Biochemist: The target is a lipoyl-binding domain-containing protein from unclassified Candidatus Bipolaricaulota, possibly just one domain of it.

Its sequence is: MKERKDILLPDLGEVEEVTVVGWLKRVGDLVAEGDDLVEVETEKTTFVVPAPASGRIERIAVEKGDKVRIGGLLGEIAID

The starting nanobody is: QVQLVESGGGLVQAGGSLRLSCAASGFTHKFRILAWYRQAPGKEREWVAAIIVQTDEIKYADSVKGRFTISRDNAKNTVYLQMNSLKPEDTAVYYCYVFSVGQYWGQGTQVTVSA

Predicted starting complex, target first:
């Protein structure tokens, strides 16, 4: 019985795409719901994506400099 | 339980005004994005206006700039959309959107603008 929660880029409004600034966590880190995980940026602002659930970072799908569209996968959390 | 409840929709003549409200309750994490979207019959949902809470940046779709104003009242956990100079093309169901640790949508409120 193993559950997983995707870390997705939320809808930011008119913006269709962001650039990854950097991760604040690493694969294997334990996180609590709401913890800051990854910073992204647009031309005008930055935004920090939080953990959607408590668990362990199982996968980081994007790196600094990568472009990500709204709804795109940023990573995965394993939930025990 | 997280709830978003929109109100203030209705029927109005072109050139008129409406003020939409969205009361948020049950959130245990800070708000990160507050927004309004709308969906007209047979069309995809489209973004209308947003507040990026971290930076207080306010953004509007080109189709509503100068006519609509998004605002909030932190004491009441309420988001507003003041809609002025309404046009028939503004007819849609308007949805409140909140992002905190997840994406949350209200039930929608109908706005109908008659010619």
């Amino acid at each position: 019985m193993k559950e997983r929660k995707d870390i997705l880029l939320p809808d930011l409004g008119e913006v269709e795409e962001v650039t990854v600034v950097g991760w604040l966590k690493r694969v294997g880190d334990l996180v609590a719901e709401g913890d800051d995980l990854v910073e992204v940026e647009t031309e005008k602002t930055t935004f920090v994506v939080p953990a959607p659930a408590s668990g362990r970072i199982e996968r980081i799908a994007v790196e600094k400099g990568d472009k990500v569209r709204i709804g795109g996968l940023l990573g995965e959390i394993a939930i025990d | 339980q997280v709830q978003l409840v929109e109100s203030g929709g209705g029927l109005v003549q072109a050139g008129g005004s409406l003020r939409l409200s969205c009361a948020a309750s049950g959130f245990t994490h800070k708000f990160r994005i507050l927004a309004w979207y709308r969906q007209a019959p047979g069309k995809e949902r489209e973004w209308v206006a947003a507040i990026i809470v971290q930076t207080d940046e306010i953004k509007y779709a080109d189709s509503v700039k100068g006519r609509f104003t998004i605002s909030r009242d932190n004491a009441k956990n309420t988001v507003y959309l003041q809609m002025n100079s309404l046009k028939p093309e503004d007819t849609a169901v308007y949805y409140c959107y909140v992002f905190s640790v997840g994406q949350y949508w209200g039930q929608g409120t109908q706005v109908t603008v008659s010619a």

Where do they meet?

Structural biologist: The target site combines a hydrophobic patch, including Pro10, Leu12, Phe47 and Pro50, with loops bearing acidic Asp11, Glu33 and Asp36. Numbering is sequential along each chain, not by an antibody scheme. All structures and binding changes here are computed, not measured.

Biochemist: What does Arg32Gln + Ser100Asp do to the nanobody?

Structural biologist: Arg32 in CDR1 forms a salt bridge with target Asp36, hydrogen-bonds to the Gly34 backbone and lies against Phe47 and Pro50. Ser100 in CDR3 grazes target Pro50. The mutant scores far below the starting design, our reference, and has no reliable pose. Removing positive charge and adding negative charge probably suits this acidic site poorly.

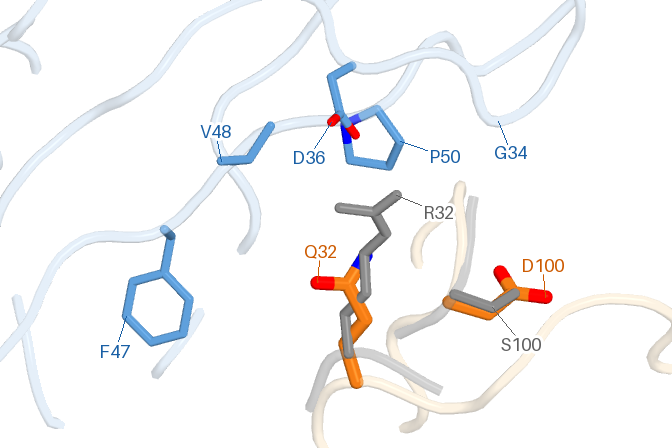
Arg32Gln + Ser100Asp, old side chains gray and new orange, with target Gly34, Asp36, Phe47 and Pro50 in blue. Throughout, dashed lines are the polar contacts of just the one model drawn; the description keeps to bonds found in a majority of the models.

Biochemist: And Tyr97Pro + Phe99Ala, in CDR3?

Structural biologist: Tyr97 hydrogen-bonds to the backbone of target Asp11, while Phe99 covers target Pro10, Phe47 and Pro50. The pair is strongly disfavored by the calculation, with no dependable placement. Proline may distort the backbone, and alanine would leave the patch exposed.

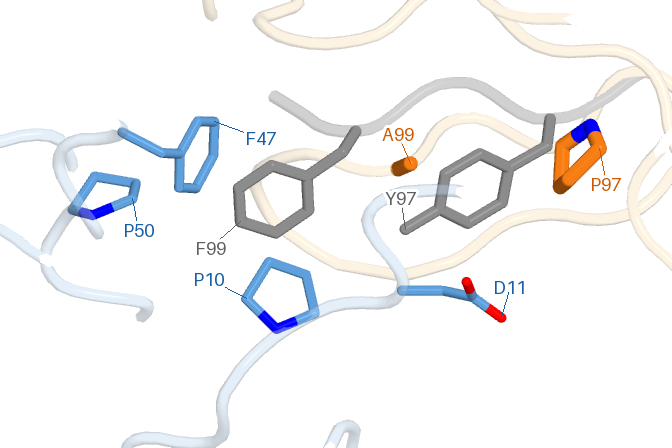
Tyr97Pro + Phe99Ala overlaid on the reference pose, near target Pro10, Asp11, Phe47 and Pro50.

Biochemist: What about Ile33Met + Phe99Val?

Structural biologist: Ile33 in CDR1 touches target Leu12 and Phe47, sharing the patch with binder Phe99. The pair is predicted to be very harmful, and the pose is uncertain. Both replacements are hydrophobic, so size or shape probably matters too.

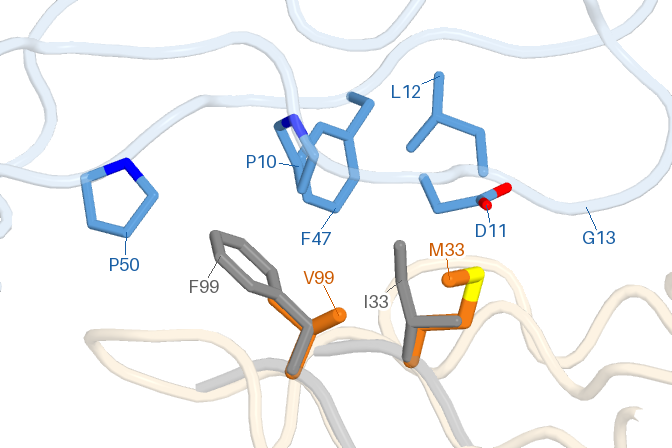
Ile33Met + Phe99Val overlaid on the reference pose, near target Pro10, Leu12, Phe47 and Pro50.

Biochemist: How does Ile52Leu + Ser100Lys fare?

Structural biologist: Ile52 in CDR2 only brushes target Leu12, as binder Ser100 does target Pro50. The mutant scores far below the reference and cannot be placed reliably. Such light contacts don't explain the drop.

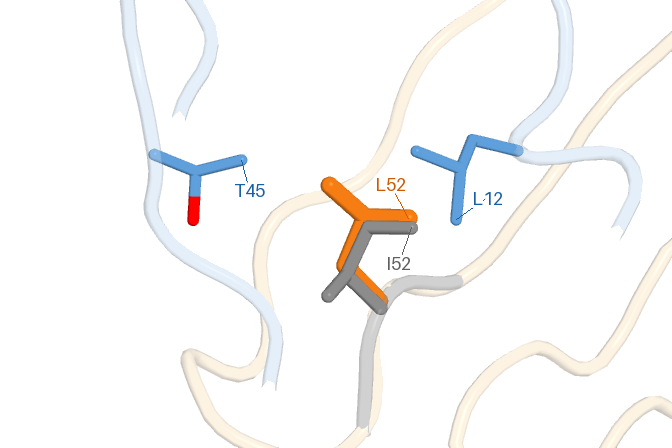
Ile52Leu overlaid on the reference pose, near target Leu12 and Thr45.

Biochemist: And Arg32Lys + Gln103Glu?

Structural biologist: Arg32 pairs with target Asp36; Gln103 in CDR3 touches target Pro10 and hydrogen-bonds to the Asp11 backbone. The calculation strongly disfavors this mutant, leaving its pose unsettled. Lysine keeps the charge but lacks arginine's flat hydrogen-bonding group, and glutamate may repel target Asp11.

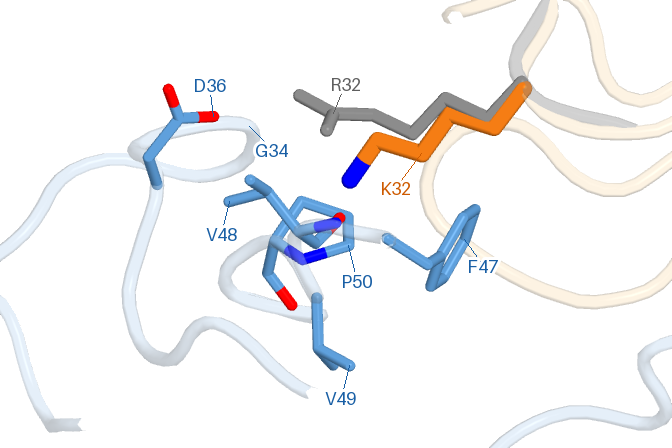
Arg32Lys overlaid on the reference pose, near target Gly34, Asp36 and Phe47.

Biochemist: What of His29Tyr + Arg32Lys?

Structural biologist: His29 in CDR1 rests against target Glu33, and Arg32 holds target Gly34 and Asp36. The mutant scores far below the reference, without a trustworthy pose. The recurring lysine is a suspect, though neither mutant isolates it.

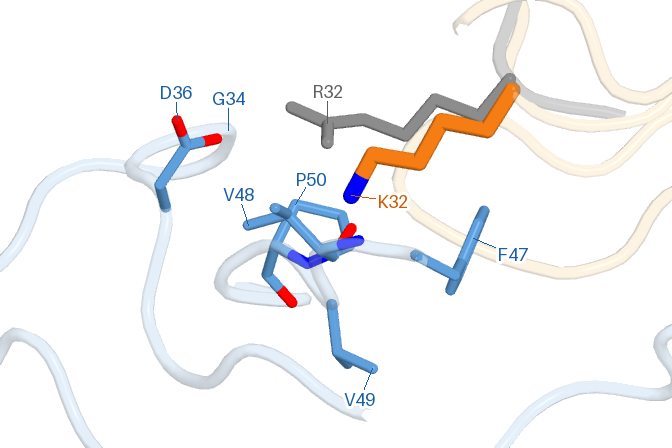
Arg32Lys overlaid on the reference pose, beside target Gly34, Asp36 and Pro50.

Biochemist: How about Glu57Lys + Val101Ile?

Structural biologist: Glu57 in CDR2 skims target Lys44 and Thr45; Val101 in CDR3 touches target Glu33. The pair is predicted to be harmless but no better, so the reference stays. Lys57 grazes target Lys44, Ile101 keeps valine's contact, and framework Tyr37 gains a hydrogen bond to the target Gly13 backbone. The largely unchanged contacts may account for the even result.

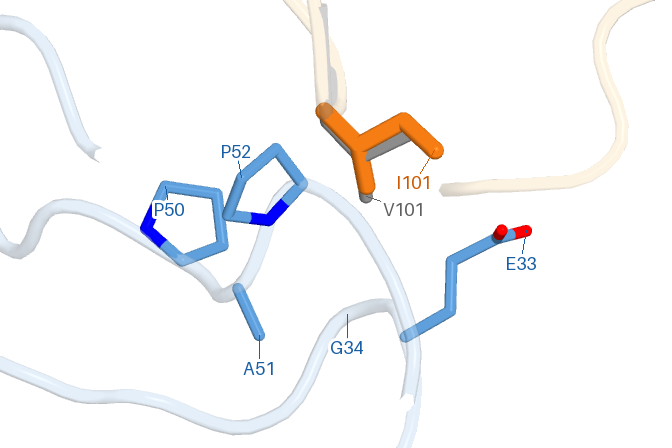
Val101Ile near target Glu33, Pro50 and Pro52.

Biochemist: And Arg32Gln + Leu34Met?

Structural biologist: Arg32 spans the target's acidic loop and hydrophobic patch, whereas Leu34 in CDR1 makes no lasting contact. The mutant scores below the reference. Gln32 retains only target Phe47, Met34 stays uninvolved, and Val101 gains target Pro52. The lost salt bridge and hydrogen bond are likely causes.

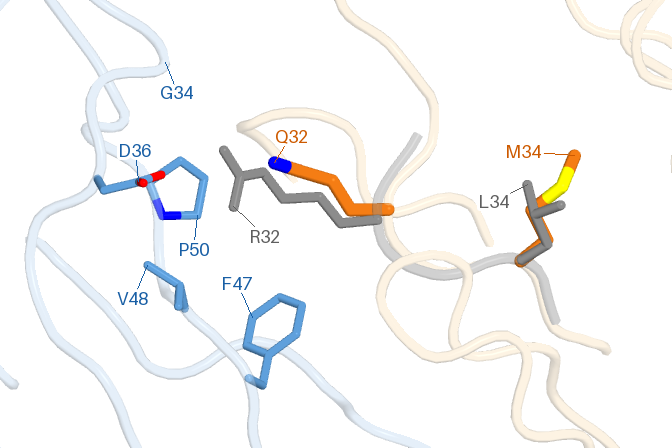
Arg32Gln + Leu34Met with target Gly34, Asp36, Phe47 and Pro50.

Biochemist: What does Glu57Met do?

Structural biologist: Glu57 hardly reaches target Lys44 and Thr45. The substitution is predicted to be helpful, and this mutant becomes the reference. Met57 settles against both residues. Since glutamate and lysine each merely graze this spot, nonpolar packing seems more useful here than charge.

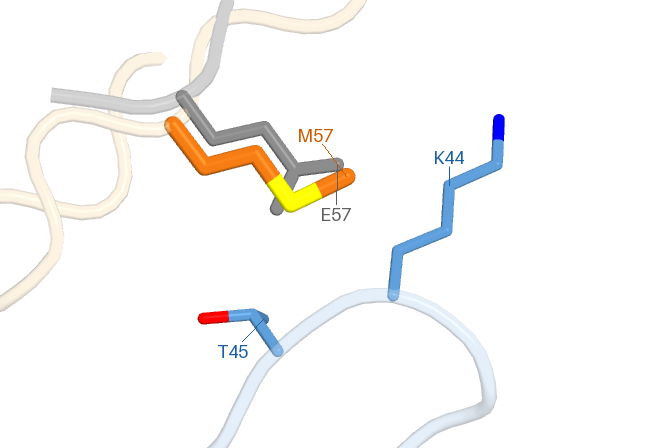
Glu57Met beside target Lys44 and Thr45.

Biochemist: From there, what about Thr55Val + Tyr97Leu?

Structural biologist: In this reference, Thr55 in CDR2 hydrogen-bonds to target Thr45, and Tyr97 to the target Asp11 backbone. The mutant scores far below the reference. Val55 only brushes target Thr45 and Thr46, Leu97 has no consistent partner, and binder Gln103 also loses its bond to target Asp11. Losing both bonds to that backbone is a plausible cause, though neither substitution is isolated.

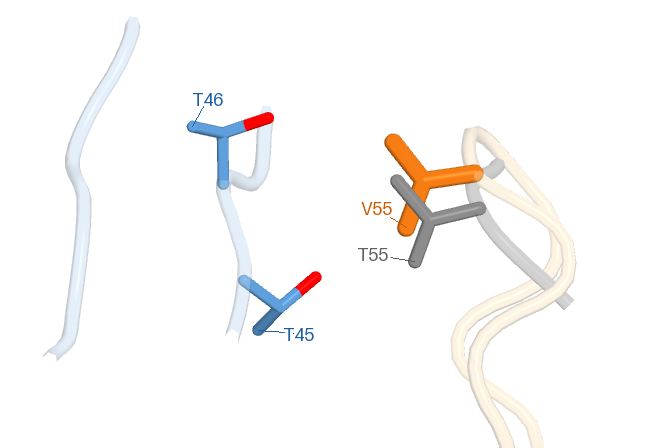
Thr55Val beside target Thr45 and Thr46.

Biochemist: And Arg32Gly + Ile33Glu?

Structural biologist: Arg32 now bonds to the target Val48 backbone as well as its earlier partners; Ile33 touches target Leu12 and Phe47. The pair is predicted to be very harmful, and no convincing pose emerges. Glycine removes the whole side chain, while glutamate probably pushes a charge against hydrophobic surface.

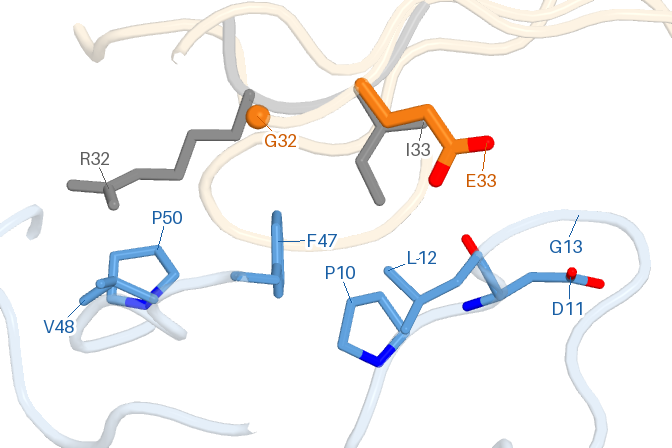
Arg32Gly + Ile33Glu overlaid on the reference pose, near target Leu12, Phe47, Val48 and Pro50.

Biochemist: How does Ile33Phe + Val101Thr fare?

Structural biologist: Ile33 meets target Leu12 and Phe47, and Val101 meets target Glu33 and Pro50. The mutant scores above the reference and replaces it. Phe33 additionally reaches target Gly13; Thr101 gives up target Pro50 but hydrogen-bonds to target Glu33. Binder His29 and Tyr37 lose hydrogen bonds to target Glu33 and Asp11, respectively. The bulky ring, the new hydroxyl or both may outweigh those losses.

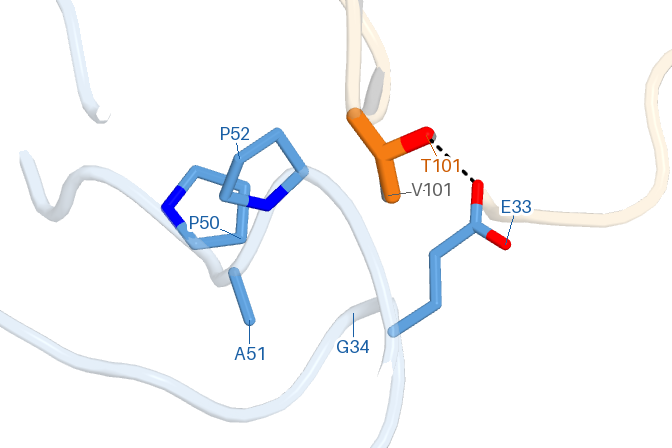
Val101Thr near target Glu33, Pro50 and Pro52.

Biochemist: What about Arg32Gln + Thr101Val?

Structural biologist: Arg32 bonds to target Asp36, Gly34 and Val48, and Thr101 to target Glu33. The calculation disfavors the change. Those bonds vanish, leaving Gln32 against target Phe47 and Pro50, and Val101 against target Glu33 and Pro52. Binder His29 regains its bond and Gln54 engages target Phe47 and Val48, apparently without compensating fully.

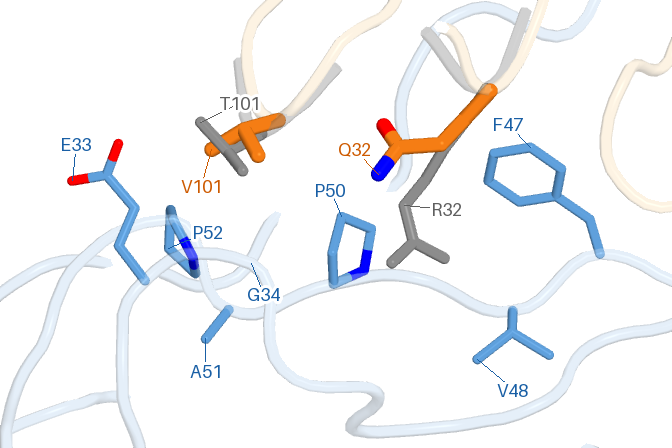
Arg32Gln + Thr101Val with target Glu33, Phe47, Pro50 and Pro52.

Biochemist: What happens with His29Arg + Gln54Met?

Structural biologist: His29 leans on target Glu33, and Gln54 in CDR2 just reaches target Val48. The mutant scores far below the reference, and its placement is unreliable. Arginine beside a glutamate might seem a natural match, so the contacts offer no clear explanation.

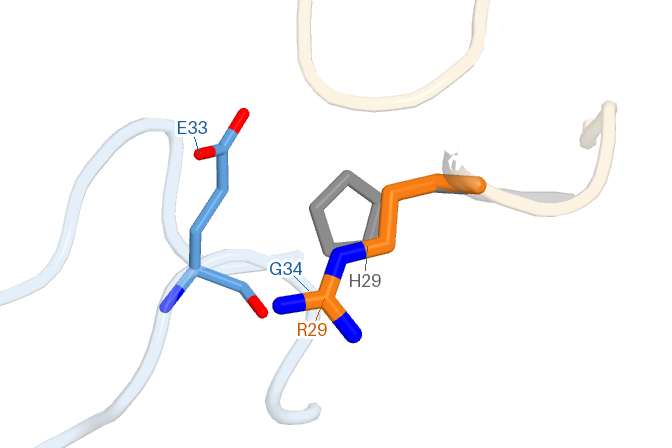
His29Arg overlaid on the reference pose, near target Glu33 and Gly34.

Biochemist: And Phe33Met?

Structural biologist: Phe33 covers target Leu12, Gly13 and Phe47. The mutant scores about level with the reference, which keeps phenylalanine. Met33 touches only target Leu12, so the ring's extra contacts seem dispensable. That casts suspicion on Phe99Val in the earlier Ile33Met pair, although the background differs.

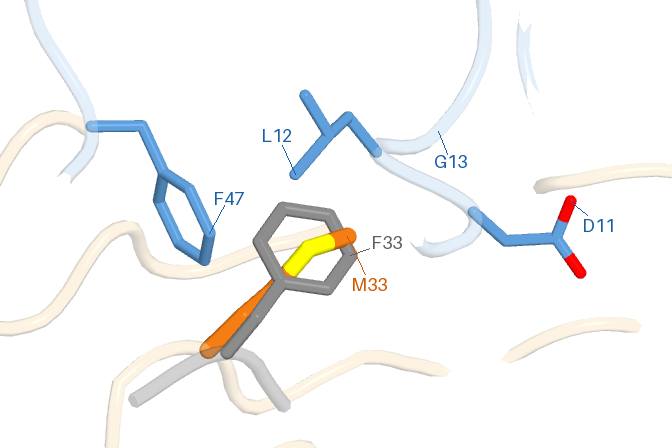
Phe33Met near target Leu12, Gly13 and Phe47.

Biochemist: How about Thr55Val + Phe99Tyr?

Structural biologist: Thr55 now only skims target Thr45, while Phe99 covers target Pro10, Phe47 and Pro50. The mutant is favored by the calculation and becomes the reference. Val55 grazes target Thr45 and Thr46, and Tyr99 keeps the ring's contacts. Binder Gln54 now lies against target Phe47 and Val48 and hydrogen-bonds to the latter's backbone. The gain may therefore be indirect, and neither substitution can take sole credit. Since valine is tolerated here, Tyr97Leu looks the likelier culprit in the earlier Thr55Val pair.

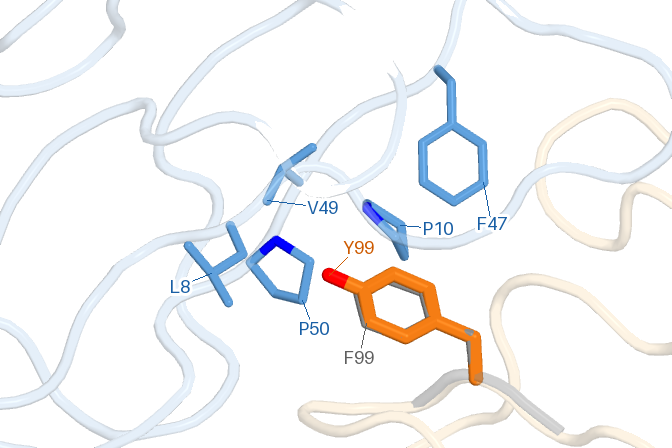
Phe99Tyr near target Pro10, Phe47 and Pro50.

Biochemist: Which design is best overall?

Structural biologist: That one, carrying Ile33Phe + Thr55Val + Glu57Met + Phe99Tyr + Val101Thr. It scores far above the starting nanobody, with a confidently predicted interface.

Its sequence is: QVQLVESGGGLVQAGGSLRLSCAASGFTHKFRFLAWYRQAPGKEREWVAAIIVQVDMIKYADSVKGRFTISRDNAKNTVYLQMNSLKPEDTAVYYCYVYSTGQYWGQGTQVTVSA

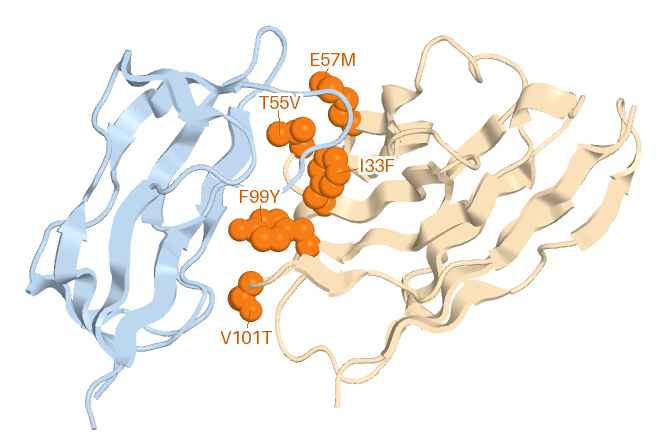
The whole final complex, target pale blue and binder pale orange, with the side chains that differ from the start as orange spheres.

Biochemist: So what does this target want from a binder?

Structural biologist: The predictions favor covering the hydrophobic patch and surrounding it with polar bonds. That means an aromatic ring at binder position 99, over target Pro10, Phe47 and Pro50, and a sizeable hydrophobic side chain at binder position 33, beside target Leu12. They favor arginine at binder position 32, where it reaches both target Asp36 and the nearby backbone; every mutant replacing it scores lower, although each carries another substitution.

Around the edge, they favor keeping binder Tyr97 and Gln103 bonded to the target Asp11 backbone, methionine at binder position 57 against target Thr45, and probably a hydroxyl at binder position 101 for target Glu33. The framework also takes part in the final model: Arg45 pairs with target Asp11, Tyr37 bonds to the target Gly13 backbone, and Trp47 lies against target Gly13 and Glu14.

The calculation disfavors mutants that shrink the binder's rings at 97 or 99, put glutamate at 33 or 103, charge position 100 or replace His29. Those warnings all come from paired substitutions, so the blame on any single position remains an inference.